Engineer: The target is a bacterial acyl carrier protein, which carries growing acyl chains between enzymes. The site is a largely hydrophobic patch of helices and loops, bordered by acidic residues.

Target sequence: MSVRDTIHDVFKEVAAFQDVVLKNEIKDDSVLLETGLDSLGFAVLVVRLEERLGYDPFIVMESPVYPVTFKDFVDIYEQYELAEGQ

Starting minibinder sequence: SIRERAKKKVEKIESIFREEFGDEYDDLLEEIEELIEEVPDKYLHGADNHLYWLYEEIKNDPEGFQNPEEKLKAVIRRIQKIKEKAENQ

Here is the predicted structure of the unmutated complex.
């Protein structure tokens, strides 16, 4: 399962745990703050992704990247994975 | 600098919180400010991202902003984790 597919699955799991009805199907161009998750949801998402993927790129992030879209968010995780040689 | 950007974002968050809630959350806001001062510059980008999501949410809809205590505590926990990782390097 790809990193993108894992993030997509966990995104839906977090929404379900928080009783959030996602407004639309999450696609690459989905704006994160318009999906229905709030800042608490994104904090939980990062925690759950560390549990699932084994890493948290926000702990060691070395450049200013503000993910606006789902693709931006996925890119942060994929770029971290590539840098670590995985 | 990333430190100046993070500190300015905390100040903006504090300003909106005080406007919306008075001094009710000042202790938690001060804790965030103190934690940011304790995180080395190298590790501030991740902390700044957690501040970004909080700031953008309350900025865009301050009257509809829900669960302020839980959201501030969530940010605190993430910055604490980043600080702990920095200290173990």
């Amino acid at each position: 399962m790809s990193v993108r597919d894992t993030i997509h699955d966990v995104f839906k799991e977090v929404a379900a745990f928080q009783d959030v009805v996602l407004k639309n199907e999450i696609k690459d161009d989905s704006v994160l703050l318009e999906t229905g998750l709030d800042s608490l949801g994104f904090a939980v998402l990062v925690v759950r992704l560390e549990e699932r993927l084994g890493y948290d790129p926000f702990i060691v992030m070395e450049s200013p990247v503000y993910p606006v879209t789902f693709k931006d968010f996925v890119d942060i995780y994929e770029q971290y994975e590539l840098a670590e040689g995985q | 600098s990333i430190r100046e950007r993070a500190k300015k974002k905390v100040e903006k968050i504090e300003s909106i919180f005080r406007e919306e809630f008075g001094d009710e959350y000042d202790d938690l806001l001060e804790e965030i400010e103190e934690l940011i001062e304790e995180v080395p510059d190298k590790y501030l980008h991740g902390a700044d991202n957690h501040l970004y999501w909080l700031y953008e949410e309350i900025k865009n809809d301050p009257e509809g902003f829900q669960n302020p205590e839980e959201k501030l505590k969530a940010v605190i926990r993430r910055i604490q984790k980043i600080k702990e990782k920095a200290e173990n390097q």

How do they meet?

Analyst: Every structure and binding outcome here is computed rather than measured. Binder helix 3 places W53 among target F42, V46, F58 and F73. On helix 4, binder K71 and R78 form salt bridges with target D38 and D56, respectively. Each step is compared with its parent, the best design so far.

Engineer: What do R5F, Y52G and E56K do together?

Analyst: Predicted affinity is about unchanged, so the parent stays. On helix 3, binder G52 gives up most of the tyrosine's packing against target Y66, while binder K56 keeps target L33 and also reaches Y66, perhaps compensating. Binder F5, on helix 1, finds no lasting contact.

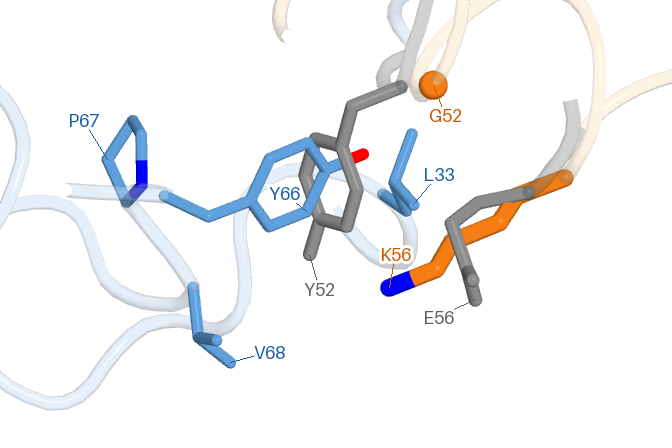
E56K and Y52G, with old side chains gray, new ones orange, and target L33, Y66, P67 and V68 blue. Here and below, any dashes link polar atoms that lie close in one sampled model; some don't hold up in repeat predictions, and the text doesn't count them.

Engineer: And K9W, E70S and A74G?

Analyst: The modelled interaction gets much weaker. Binder W9 on helix 1 hydrogen-bonds to target Y66, but on helix 4, binder S70 loses target L40 and binder G74 no longer grazes target A43. Glycine may also destabilize the helix, though no single substitution can be blamed.

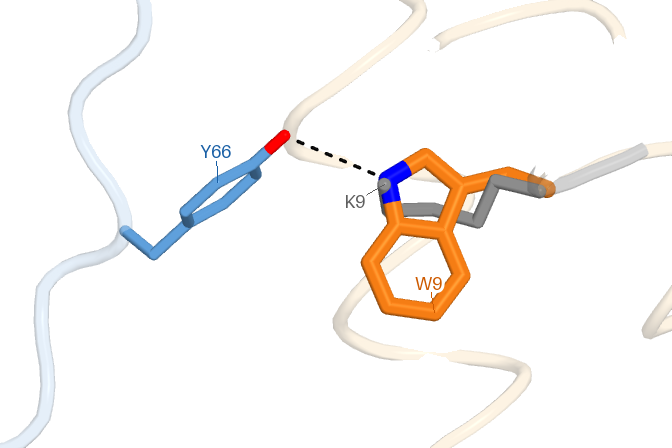
K9W beside target Y66.

Engineer: What about H45F?

Analyst: It is predicted to improve binding and becomes the parent. On binder helix 3, either ring lies against the target loop from M61 to P64. Phenylalanine gives up histidine's hydrogen bond to the target E62 backbone, suggesting that nonpolar packing can outweigh that bond.

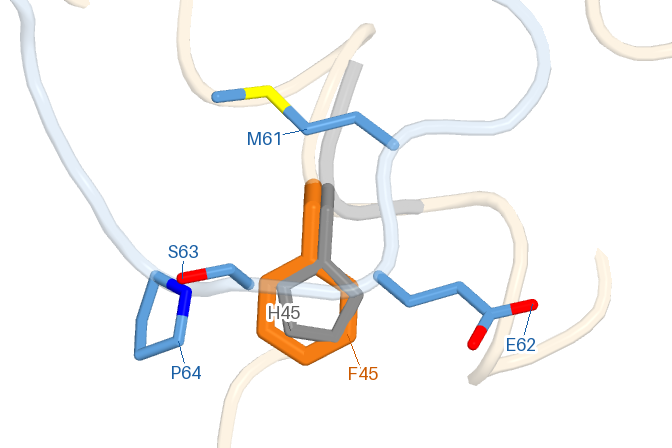
H45F against target M61, E62, S63 and P64.

Engineer: How do L29F and Y52D fare?

Analyst: Predicted affinity decreases. Binder position 29, on helix 2, stays off the interface. Binder D52 still touches target Y66, but binder K9 loses its hydrogen bond to that tyrosine. A small carboxylate may be a poorer neighbour for the ring, although L29F could also affect the fold.

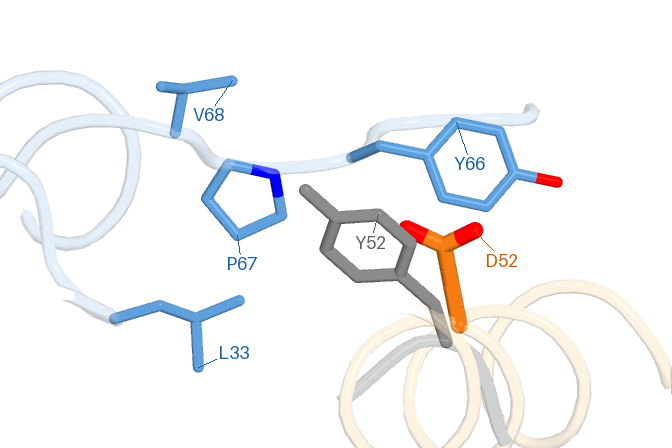
Y52D with target L33, Y66, P67 and V68.

Engineer: What happens with K81E?

Analyst: The predicted effect is negative. Binder K81, on helix 4, only brushes target I59, and glutamate has no stable partner. The charge reversal probably sits poorly near target E50, even though binder K85 gains a salt bridge to it.

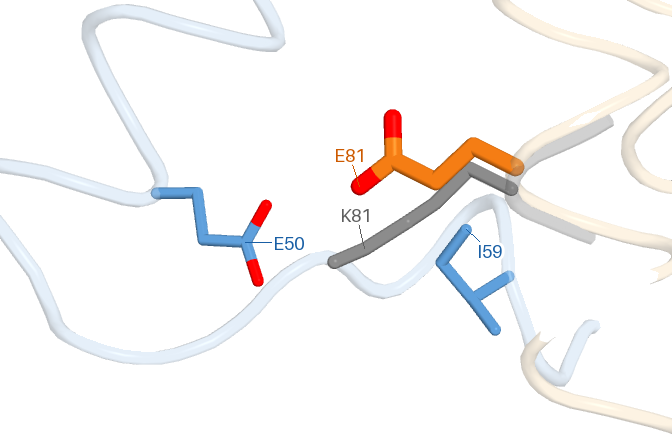
K81E with target E50 and I59.

Engineer: And K71F?

Analyst: It is predicted to impair binding severely. Binder K71 pairs its charge with target D38 and rests against target L40. With phenylalanine, the binder cannot be placed reliably, so the new contacts are unknown. Losing the salt bridge is a plausible cause.

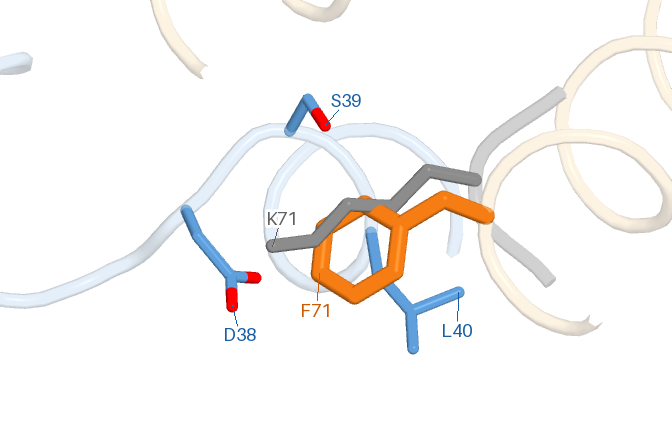
K71F with target D38, S39 and L40.

Engineer: Suppose a step combines E56R, E70S and R78I.

Analyst: The modelled interaction weakens. Binder positions 56 and 70 keep similar contacts. Binder I78, however, trades arginine's salt bridge with target D56 and packing against target V47 for contact with target A43. The lost charge pair may contribute, but it is not isolated.

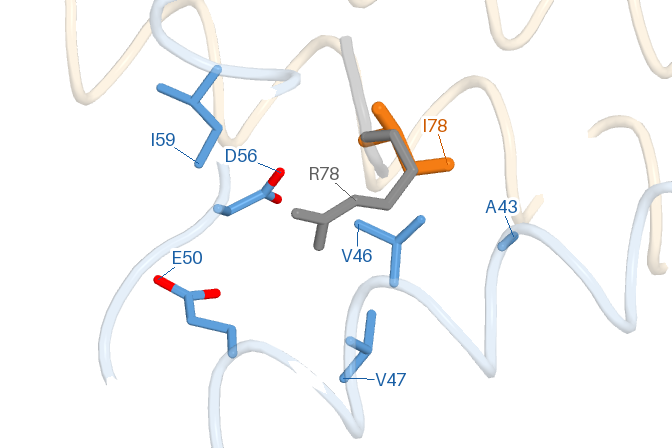
R78I with target A43, V47, E50 and D56.

Engineer: What about E56N with E57D?

Analyst: Predicted affinity increases, and both substitutions carry forward. Binder N56 still touches target L33. Binder D57 keeps the hydrogen bonds to the side chain and backbone of target S39 and now packs against it too, while remaining near the like charge of target D38. A closer fit or one fewer negative charge could explain the gain.

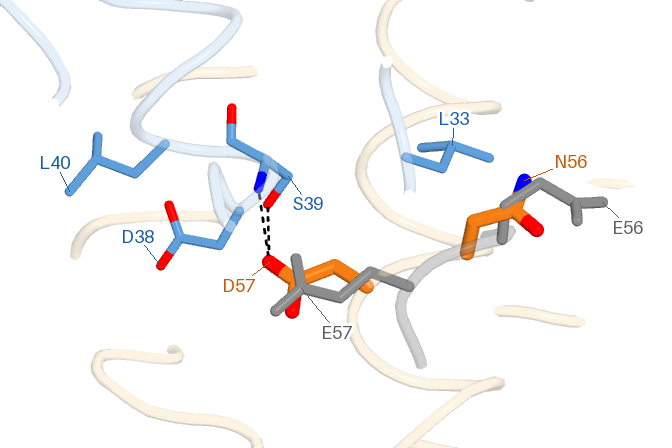
E57D and E56N with target L33, D38, S39 and L40.

Engineer: How about G46E and Y52S?

Analyst: The predicted effect is strongly negative. In the parent, binder G46 lies close to target F58 and M61, and binder Y52 contacts target L33 and Y66. The variant has no dependable bound arrangement, so crowding by glutamate and lost aromatic packing remain only possibilities.

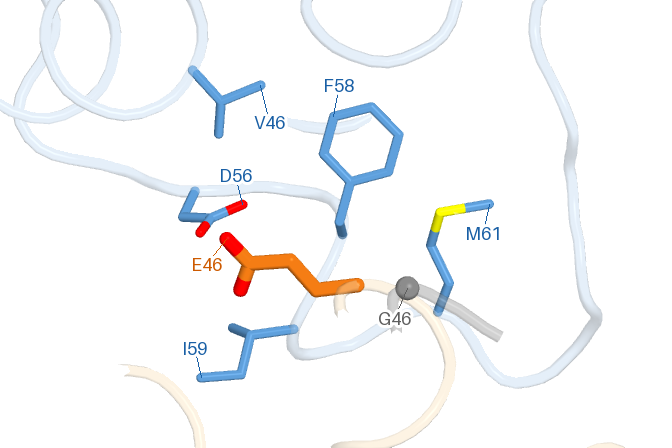
G46E with target D56, F58, I59 and M61.

Engineer: What do F45E, N49K and D57E give?

Analyst: Predicted affinity holds about level, and the parent is kept. Binder E45 touches the same loop as phenylalanine. Binder K49 extends beyond target F58 to M61, Y66, P67 and the S63 backbone, while binder E57 loses packing against target S39. Gains and losses may cancel.

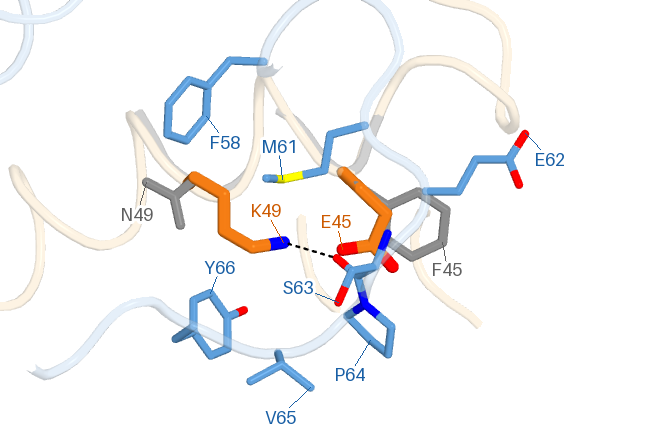
N49K and F45E with target F58 and the M61 to Y66 loop.

Engineer: And L54V with N56D?

Analyst: Predicted affinity falls sharply. Binder position 54 still grazes target S39, and position 56 still meets target L33, so their own contacts do not explain it. Elsewhere, binder H50 loses target V46. Added negative charge or valine's poorer helix propensity might contribute.

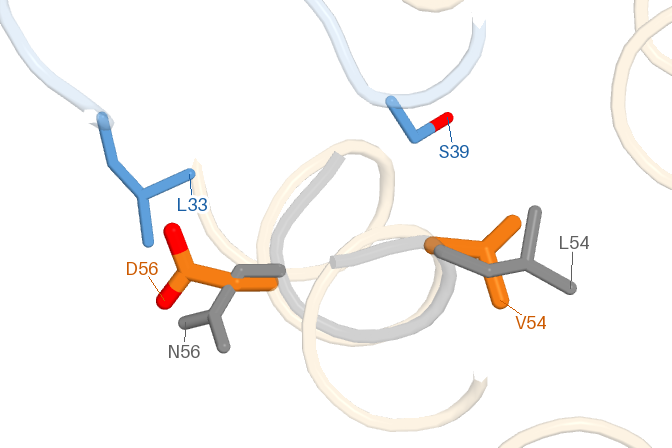
N56D and L54V with target L33 and S39.

Engineer: What does H50F do?

Analyst: It is predicted to impair binding. On helix 3, binder H50 touches target V46, and phenylalanine adds target A43 and F58. However, binder R5 and K9 lose hydrogen bonds to target P64 and Y66, suggesting that the larger ring shifts the binder.

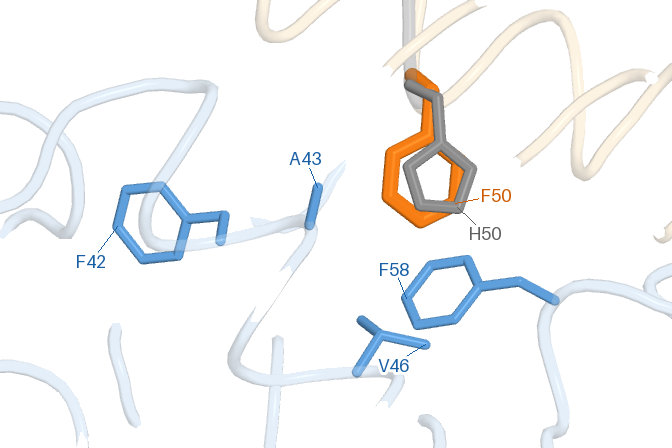
H50F with target F42, A43, V46 and F58.

Engineer: Consider N56F, E70I and K71N.

Analyst: The modelled interaction becomes far weaker. Binder F56 contacts target L33, and binder I70 meets target L40. Binder N71 hydrogen-bonds to target S39 and the L40 backbone, but the salt bridge to target D38 is gone. Together with K71F, this points to that charge pair, though the other substitutions may contribute.

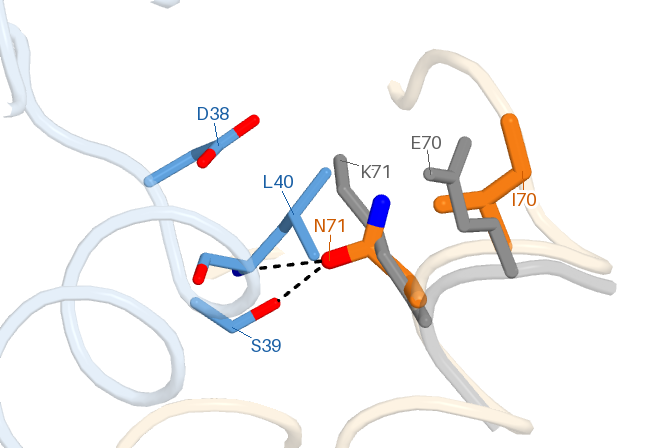
K71N and E70I with target D38, S39 and L40.

Engineer: What about N56Q?

Analyst: Predicted affinity decreases. The binder's amide reaches one carbon farther yet still touches target L33, and no contact is lost. The contacts leave this result unexplained.

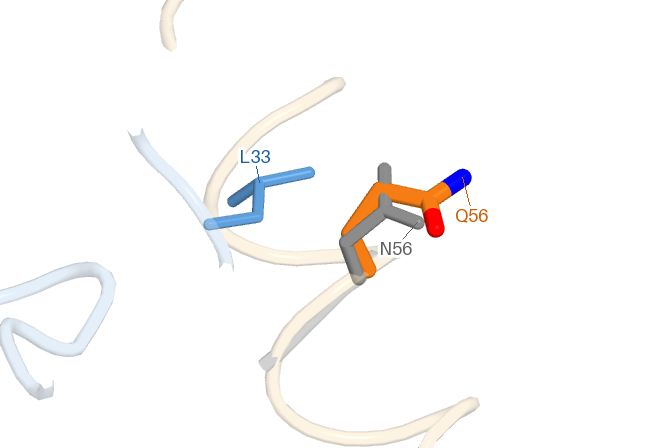
N56Q beside target L33.

Engineer: And N49W?

Analyst: The predicted effect is negative. Binder W49 keeps target F58 and adds F42, Y66 and P67, but binder W53 loses target V46 and F58. The two tryptophans, a helical turn apart, may compete for the same surface.

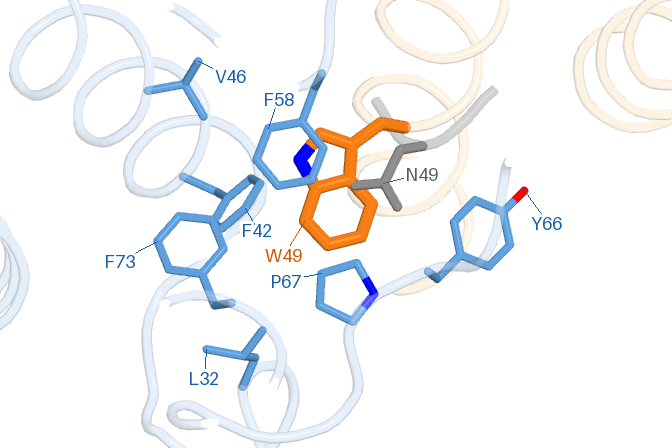
N49W among target F42, V46, F58, Y66 and P67.

Engineer: How do N49L, Q80E and K81H fare?

Analyst: The modelled interaction gets stronger, and all three carry forward. Binder L49 keeps target F58, plausibly a good partner for its nonpolar side chain, although binder W53 loses that contact. Binder H81 hydrogen-bonds to target E50, replacing lysine's salt bridge and its contact with target I59. Binder position 80 stays off the interface. The credit cannot be assigned to one substitution.

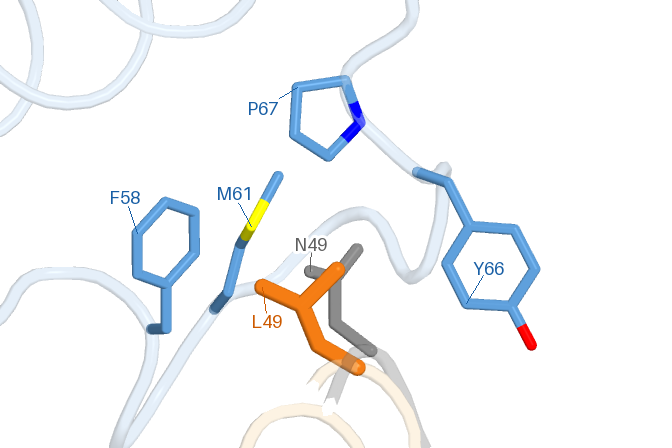
N49L with target F58, M61, Y66 and P67.

Engineer: Which design is best overall?

Analyst: The one carrying H45F, N49L, E56N, E57D, Q80E and K81H. Its predicted binding is far stronger than the starting design's, and its interface is modelled with confidence.

Final sequence: SIRERAKKKVEKIESIFREEFGDEYDDLLEEIEELIEEVPDKYLFGADLHLYWLYNDIKNDPEGFQNPEEKLKAVIRRIEHIKEKAENQ

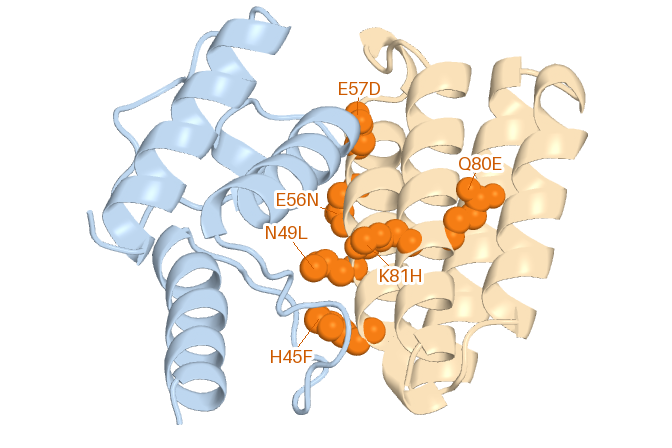
The final complex, with the target pale blue, the binder pale orange and the substituted side chains as orange spheres.

Engineer: What does this target want from a binder?

Analyst: The predictions favor a hydrophobic centre with polar partners around it. Binder W53, never varied, sits on target F42, V46 and F73, with binder L49 beside it on target F58. At binder position 45, phenylalanine beats histidine against the target loop, though glutamate is tolerated in one combination. Binder R5, K9, D48 and Y52 surround target Y66 with hydrogen bonds and packing.

Along the acidic border, they favor positive binder side chains at 71 and 78, facing target D38 and D56, and histidine or lysine at 81, near target E50. The binder's short N56 and D57 suit target L33 and S39.

The predictions argue against removing the salt bridges at binder 71 and 78, or placing glutamate at 81, glutamine at 56, tryptophan at 49 or phenylalanine at 50. Less certainly, because the evidence comes from combined substitutions, they favor keeping binder G46, Y52, L54 and A74. A bulkier side chain that touches more of the target can still lower predicted affinity, apparently by displacing other contacts.